# Mutating a nanobody against a MarR family regulator

The target was a DNA-binding transcriptional regulator of the MarR family, from Pseudomonadota.

Target sequence: METLAFSLMDVASLLEKRFDRSLSAVRGVSLGEYRLLRSLSAFPQARATRVDLARAVGLTPSAVTRALKPLEKLGFVTTEKSDRDARQSLAKLAPAGETLLSDAAGVVADVAAGLPQTTVTVEQLDALYRGLGGQSRQKSEVAA

Starting nanobody (numbered sequentially, not by an antibody scheme): EVQLVESGGGLVQAGGSLRLSCVASGIIIEDDMMAWYRQPPGNERDWVATIGYERKYYADSVKGRFTVSRDNAKNTLYLQMNSLEPEDTATYYCWDIDDDIWGQGTLVTVSS

This is the structural model for those sequences.
């Protein structure tokens, strides 16, 4: 079990490096930024509070705010006031952010196509994820 | 020893063409994501082109003029540069994205 756990961590680290390097090289976006935008796009109307977005991506609200600042400066995300509570702000995926996400998804698909063949299945990983205390995920567009 | 070695740079007049080569040794670049970057004099490195597993990607400034390709038998990445402009003057670097290895660069000078 110890060997298996560290092997999974090493594989995850290598996967993250491959995706991060390719996204950065081609689109100038980090893997973390890509995943944040993808999560935001999965919310109704591509809008979310920073608290809800933080929960979805496994970060603190302050970390989300920090990560959104450069994206907002570049016009990929905007801030709106909530219809229900004008004191509450929502992050929204802007049209330029939708385009970046669509282009970046092409890079992600390309990297994935180059991964080695494996007998490991999504079902096996889901079983492990739940066994480690993973909670049900929001039904967003394909996690894989 | 793992190396990427670029060649094919030189002086060329505007409107001309060059083909850059990046020969890999100590690693196999087949199926690697590979990129070309360039560093204009006094400026930062800029992305030029990437060859992925199923796709090729180009910076807007070079689309239609440059073509990235590879020859797996020769373990070599290429950049075909057509319709060269003075703004293309730079040191061109090859990067193996998957292995995080850079070449040492080859200078391209485009005169008007």
């Amino acid at each position: 079990m110890e060997t298996l756990a560290f092997s999974l961590m090493d594989v995850a680290s290598l996967l993250e490096k491959r995706f991060d390097r390719s996204l950065s090289a081609v689109r100038g976006v980090s893997l973390g930024e890509y995943r944040l935008l993808r999560s935001l796009s999965a919310f109704p109307q591509a809008r979310a509070t920073r608290v809800d977005l933080a929960r979805a991506v496994g970060l603190t609200p302050s970390a989300v705010t920090r990560a959104l600042k450069p994206l907002e400066k570049l016009g990929f995300v905007t801030t709106e006031k909530s219809d229900r509570d004008a004191r509450q702000s929502l992050a929204k995926l802007a049209p330029a952010g939708e385009t970046l996400l669509s282009d970046a998804a092409g890079v992600v698909a390309d990297v994935a196509a180059g991964l080695p063949q494996t007998t490991v299945t999504v079902e096996q990983l889901d079983a492990l994820y739940r066994g480690l205390g993973g909670q049900s995920r929001q039904k967003s567009e394909v996690a894989a | 020893e793992v190396q990427l070695v670029e060649s094919g740079g030189g002086l060329v007049q505007a409107g001309g063409s060059l083909r850059l080569s990046c020969v890999a040794s100590g690693i196999i670049i087949e199926d690697d994501m590979m990129a070309w970057y360039r560093q204009p004099p006094g400026n930062e490195r800029d992305w030029v082109a990437t060859i992925g597993y199923e796709r090729k990607y180009y910076a807007d400034s070079v689309k239609g003029r440059f073509t990235v390709s590879r020859d797996n038998a020769k373990n070599t990445l290429y950049l075909q540069m057509n319709s060269l402009e003075p703004e293309d003057t730079a040191t061109y670097y090859c990067w193996d994205i998957d292995d995080d290895i850079w070449g040492q660069g080859t200078l391209v000078t485009v005169s008007s």

All structures and binding effects here were computed, not measured.

## 1. Asp98 to Asn

My guess from the predictions was that Asp98 to Asn, in the binder's CDR3, strengthened binding greatly. The starting design had no reliable pose, whereas Asn98 lay against target Arg18 and hydrogen-bonded through its backbone to Arg21. The contacts did not explain why losing an acid helped beside arginines. This candidate became the baseline.

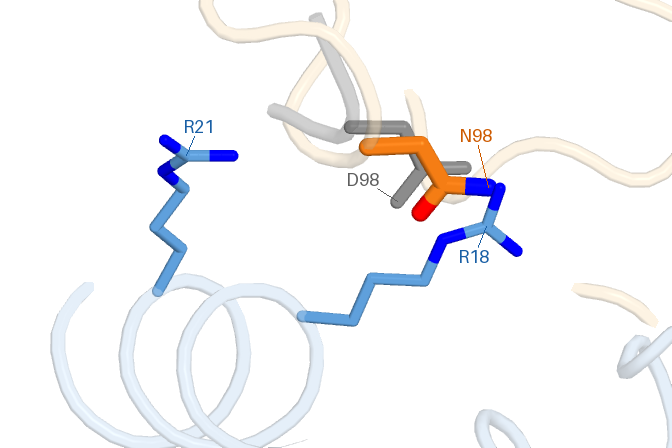
Asp98 to Asn beside Arg18 and Arg21, with the old side chain gray, the new one orange and target residues blue. These views use one predicted model apiece and draw its polar contacts as dashes; the text counts only contacts that most of the models share.

## 2. Glu54 to Arg

There was reason to expect that Glu54 to Arg, in CDR2, made binding neither stronger nor weaker. Arginine removed a negative charge near target Asp110 and rested against Ala113. Both residues hydrogen-bonded to Asp110 through their backbone, which may have mattered more here than the side chain. The baseline stayed.

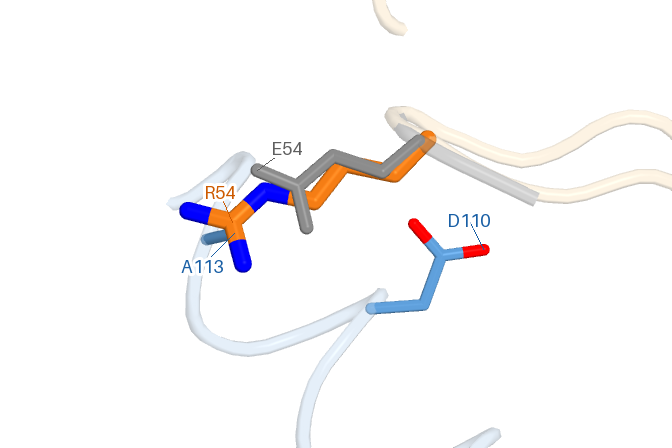
Glu54 to Arg near target Asp110 and Ala113.

## 3. Tyr53 to Ala, Glu54 to Ser, Asp99 to Asn

Swapping in Ala53 and Ser54 in CDR2 and Asn99 in CDR3 left the nanobody a stronger predicted binder. Ala53 gave up tyrosine's backbone bond to target Asp110 and its packing against Ala113 and Gly114. Ser54 kept its backbone bond without a repelling charge, and position 99 only grazed the target before and after.

Elsewhere, binder Arg55 gained a salt bridge to Asp110, Met33 settled against that residue, and Tyr57 bonded to the backbone of target Gly106. The loop may have seated better, though no single mutation could be credited. All three were carried forward.

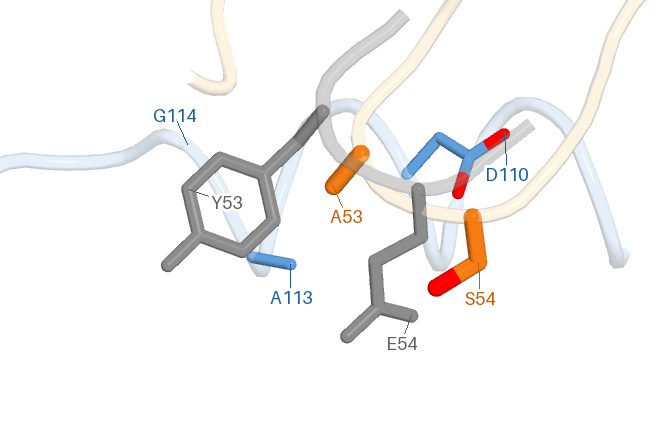
Tyr53 to Ala and Glu54 to Ser near target Asp110, Ala113 and Gly114.

## 4. Ala53 to Arg, Ser54 to Tyr, Tyr57 to Phe

With Arg53, Tyr54 and Phe57 in CDR2, predicted binding was far looser than the baseline's. Arg53 and Tyr54 both reached target Ala113. Phe57 still lay against Val26 and Val107 but, lacking a hydroxyl, lost tyrosine's hydrogen bonds to Asp110 and the backbone of Gly106 and Val107. Binder Arg55 also lost its bond to Gly106. The missing hydroxyl was a plausible cause, though not an isolated one. The candidate was dropped.

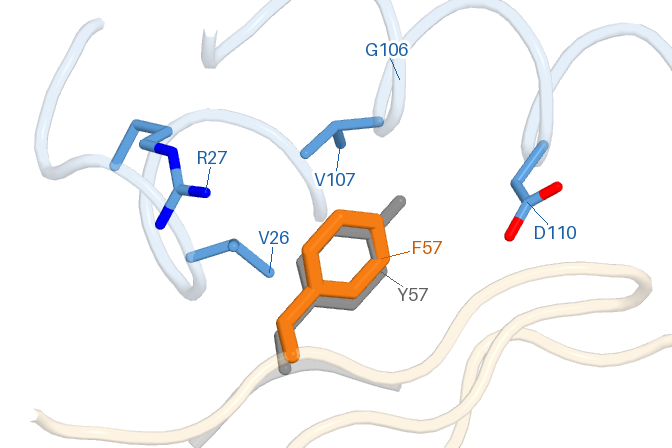
Tyr57 to Phe among target Val26, Gly106, Val107 and Asp110.

## 5. Met33 to Phe, Gly52 to Arg, Ser54 to Asp

The model said that Phe33 in CDR1, with Arg52 and Asp54 in CDR2, weakened the interface severely, leaving no dependable pose. Met33 had fitted against target Ser22, Asp110 and Val111, and Gly52 had just brushed Asp110. Bulkier residues may have crowded that space, while Asp54 would have returned an acid to Asp110's neighborhood. None was kept.

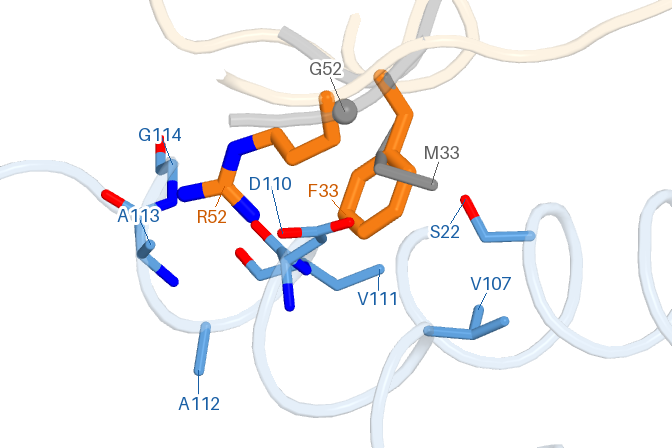
Met33 to Phe and Gly52 to Arg, overlaid on the baseline pose near target Ser22, Asp110 and Val111.

## 6. Met33 to Glu, Gly52 to Ser, Asp100 to Glu

It seemed from the modelling that the candidate with Glu33, Ser52 and, in CDR3, Glu100 bound much less strongly than the baseline. It could not be placed with confidence. Glu33 would have put an acid where methionine touched target Asp110 and Val111, and Ser52 added a side chain where there had been none. The longer Glu100 might also have disturbed aspartate's salt bridge to target Arg21. The baseline stood.

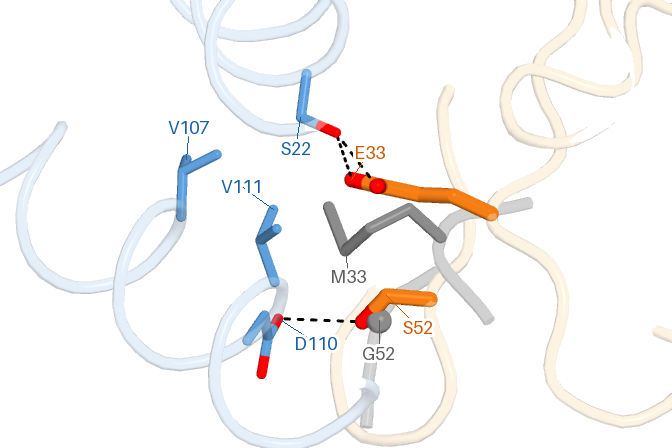
Met33 to Glu and Gly52 to Ser near target Ser22, Val107, Asp110 and Val111.

## 7. Tyr57 to Glu, Trp95 to Arg, Asn99 to Thr

My guess, given the predictions, was that Glu57 in CDR2, with Arg95 and Thr99 in CDR3, weakened binding greatly. No credible pose emerged. Tyr57 had covered target Val26 and Val107, and Trp95 had lain against Arg21. Their replacements probably set like charges near Asp110 and Arg21, respectively, besides removing aromatic surface. Asn99 had made little contact. The mutations were discarded.

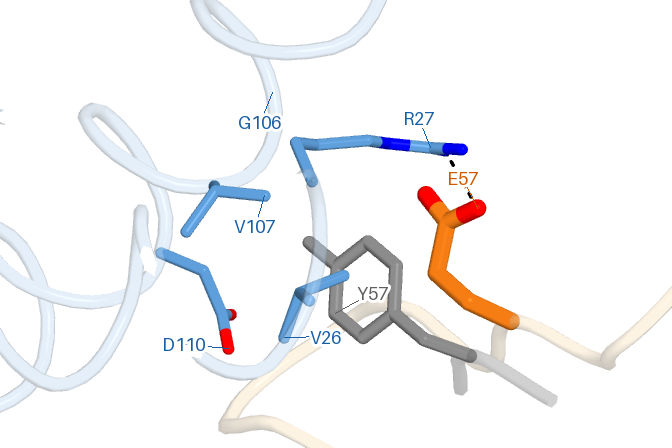
Tyr57 to Glu near target Val26, Val107 and Asp110.

## 8. Arg55 to Asp

There was reason to expect that Arg55 to Asp, in CDR2, made binding weaker. Arginine had packed against target Gly106 and Asp110, bonding to the backbone of the first and forming a salt bridge with the second. Aspartate retained only the backbone bond to Asp110 and brought a like charge close to it, which likely accounted for the loss. The baseline kept Arg55.

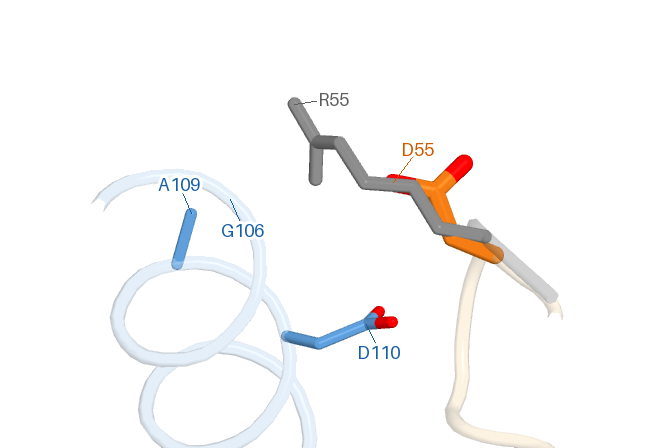
Arg55 to Asp beside target Gly106, Ala109 and Asp110.

## 9. Met33 to Leu, Arg55 to Ser, Asn98 to Glu

Swapping in Leu33, Ser55 and Glu98, one in each CDR, left a much weaker predicted binder without a reliable pose. Serine could not reproduce the salt bridge to target Asp110, and branched leucine may have fitted methionine's space poorly. Glu98 restored an acid where the neutral amide had helped, next to target Arg18. These effects could not be separated, and the candidate was set aside.

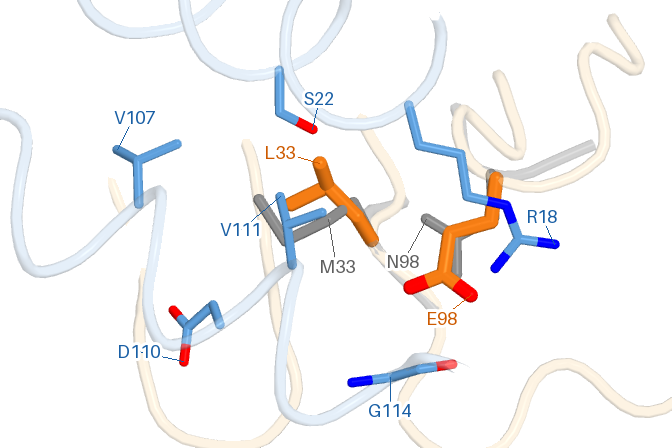
Met33 to Leu and Asn98 to Glu, overlaid on the baseline pose near target Arg18, Ser22, Asp110 and Val111.

## 10. Ile97 to Leu, Asn99 to Asp, Asp100 to Glu

With Leu97, Asp99 and Glu100 in CDR3, computed binding was far looser than the baseline's. Leu97 touched target Arg18 and Arg21 but lost isoleucine's backbone bond to Arg21. Glu100 paired with Lys17 instead of Arg21, and Asp99 made no lasting contact. Binder Asn98 gained a bond to the backbone of target Gly114, while Met33 left Ser22 and Thr50 left Val26. This suggested that the binder had shifted as its hold on Arg21 loosened. Nothing was carried forward.

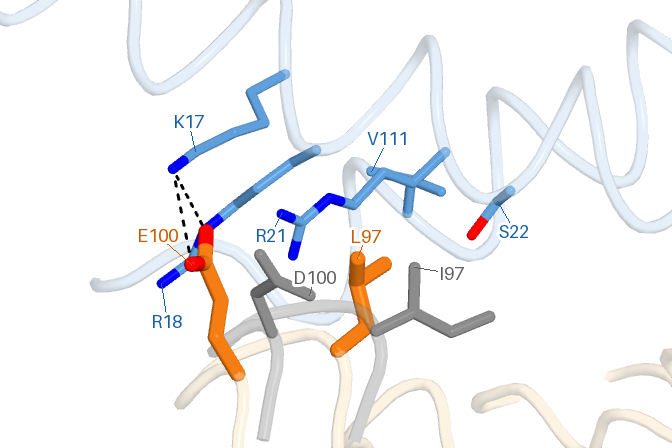
Ile97 to Leu and Asp100 to Glu near target Lys17, Arg18 and Arg21.

## 11. Arg55 to Lys

The model said that Arg55 to Lys weakened the interface. Lysine kept the packing and backbone bond to target Asp110 but lost the salt bridge and the contacts with Gly106. Binder Ala53 and Ser54 gained bonds to Asp110, while Met33 lost touch with it and Tyr57 lost its bond to Val107. Positive charge alone was apparently no substitute for arginine's reach and broad hydrogen-bonding tip. The baseline was unchanged.

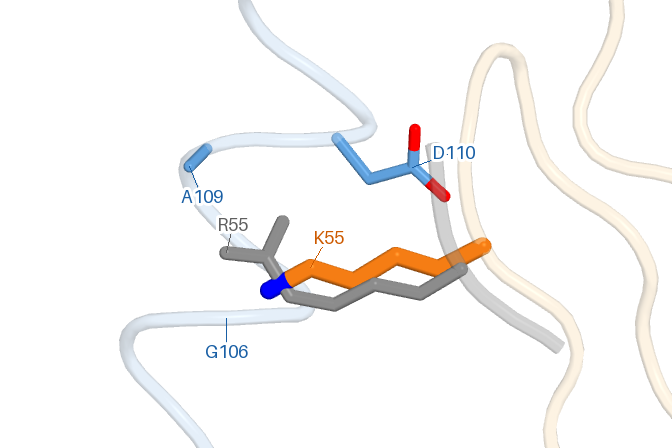
Arg55 to Lys beside target Gly106, Ala109 and Asp110.

## 12. Ala53 to Tyr, Ser54 to Arg, Arg55 to Asp

It seemed from the modelling that the candidate with Tyr53, Arg54 and Asp55 bound more strongly than the baseline. Tyr53 regained its backbone bond to target Asp110 and its packing against Ala113 and Gly114, and Arg54 also lay against Ala113. Asp55 again gave up the salt bridge and sat near a like charge. Binder Met33 lost contact with Ser22 and Asp110, and Tyr57 lost its bond to Gly106.

Because Asp55 alone had been unfavorable, its new neighbors evidently compensated, perhaps through packing and Arg54's positive charge. This candidate became the baseline.

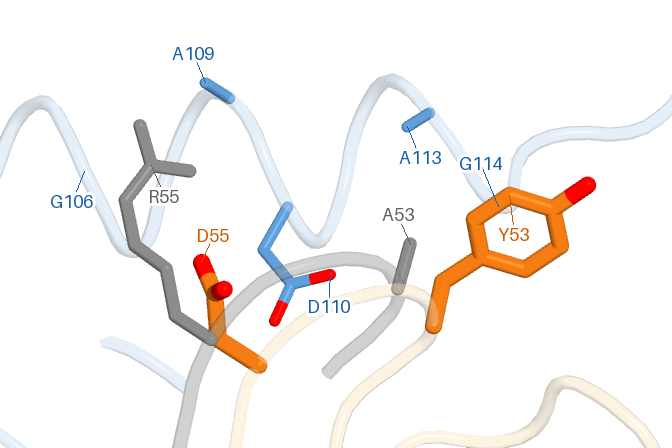
Arg55 to Asp and Ala53 to Tyr near target Gly106, Asp110, Ala113 and Gly114.

## 13. Gly52 to Thr, Tyr53 to Phe, Asp55 to Asn

My guess from the predictions was that Thr52, Phe53 and Asn55 together weakened binding greatly. No trustworthy pose remained. Phe53 preserved the ring that had covered target Ala113 and Gly114, and Asn55 removed a repelling charge, so both looked mild. Branched Thr52 may have distorted the loop beside Asp110, but that was not tested alone. The candidate was dropped.

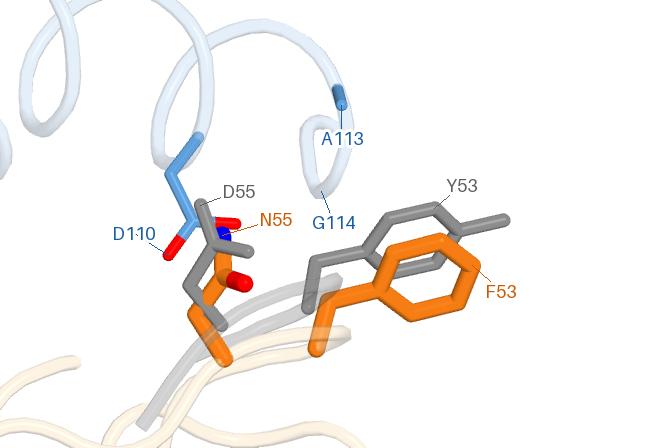
Tyr53 to Phe and Asp55 to Asn near target Asp110, Ala113 and Gly114.

## 14. Thr50 to Trp

There was reason to expect that Thr50 to Trp, in CDR2, left binding about the same. Threonine had touched only target Val26, whereas tryptophan also reached Asp110 and hydrogen-bonded to Ser22. Binder Met33 picked up Arg18 and Asp55 packed against Asp110, but Tyr57 lost its bond to Asp110, possibly cancelling the gains. Thr50 stayed.

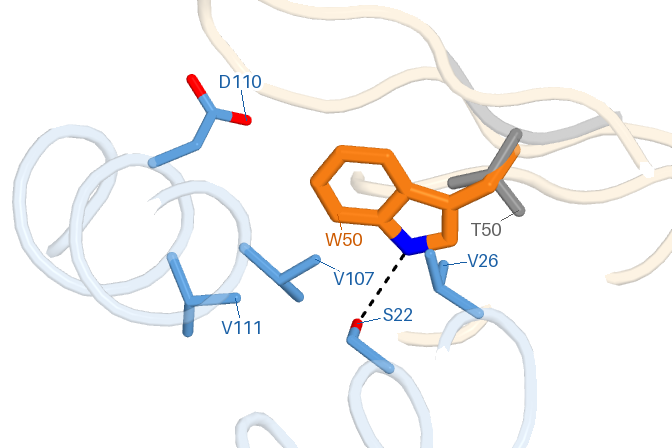
Thr50 to Trp among target Ser22, Val26 and Asp110.

## 15. Arg54 to Glu

Swapping in Glu for Arg54 left a far weaker predicted binder with no dependable pose. Arginine had rested on target Ala113 and bonded to Asp110 through its backbone. The reverse mutation had made little difference in candidate 2, when position 55 was arginine. With Asp55 present, Glu54 would have placed adjacent acids near Asp110, probably too much negative charge. Arg54 was retained.

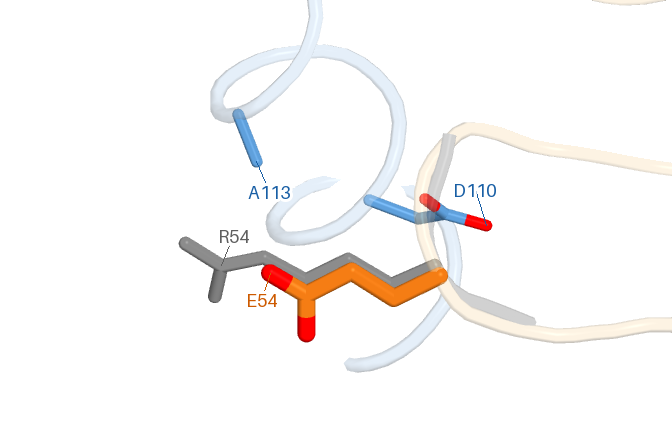
Arg54 to Glu, overlaid on the baseline pose near target Asp110 and Ala113.

## The resulting design

Candidate 12 was the best overall, differing from the start by Glu54 to Arg, Arg55 to Asp, Asp98 to Asn and Asp99 to Asn. It was predicted to bind far better than the start, with moderate confidence in its interface.

Final sequence: EVQLVESGGGLVQAGGSLRLSCVASGIIIEDDMMAWYRQPPGNERDWVATIGYRDKYYADSVKGRFTVSRDNAKNTLYLQMNSLEPEDTATYYCWDINNDIWGQGTLVTVSS

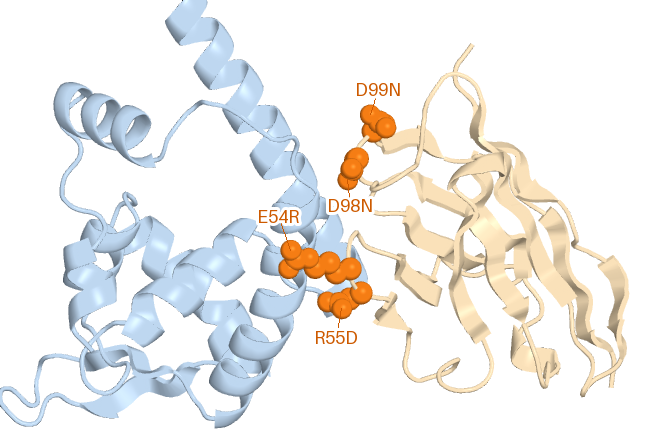
The final complex, with the target pale blue, the binder pale orange and side chains that differ from the start as orange spheres.

## What this target wanted from a binder

The predictions favored a binder gripping two helical patches. Around target Arg18 and Arg21, they favored neutral Asn98, packing from Trp95 and Ile97, and a salt bridge from Asp100. Around target Asp110, they favored backbone hydrogen bonds from binder positions 53 to 55, with an arginine at 54 or 55 and, in the best design, Tyr53 covering Ala113 and Gly114.

Binder Tyr57 supplied both a ring for target Val26 and Val107 and a hydroxyl for Asp110. Framework Trp47 and Thr50 also covered Val26, and Met33 met Val111.

The predictions disfavored aspartate at 98, lysine in place of Arg55, and acids at both 54 and 55. Candidates that replaced Met33, Gly52, Tyr57 or Asp100 all fared badly too, though always alongside other mutations. Extra contacts alone did not ensure better predicted binding, and a mutation's value depended on its neighbors.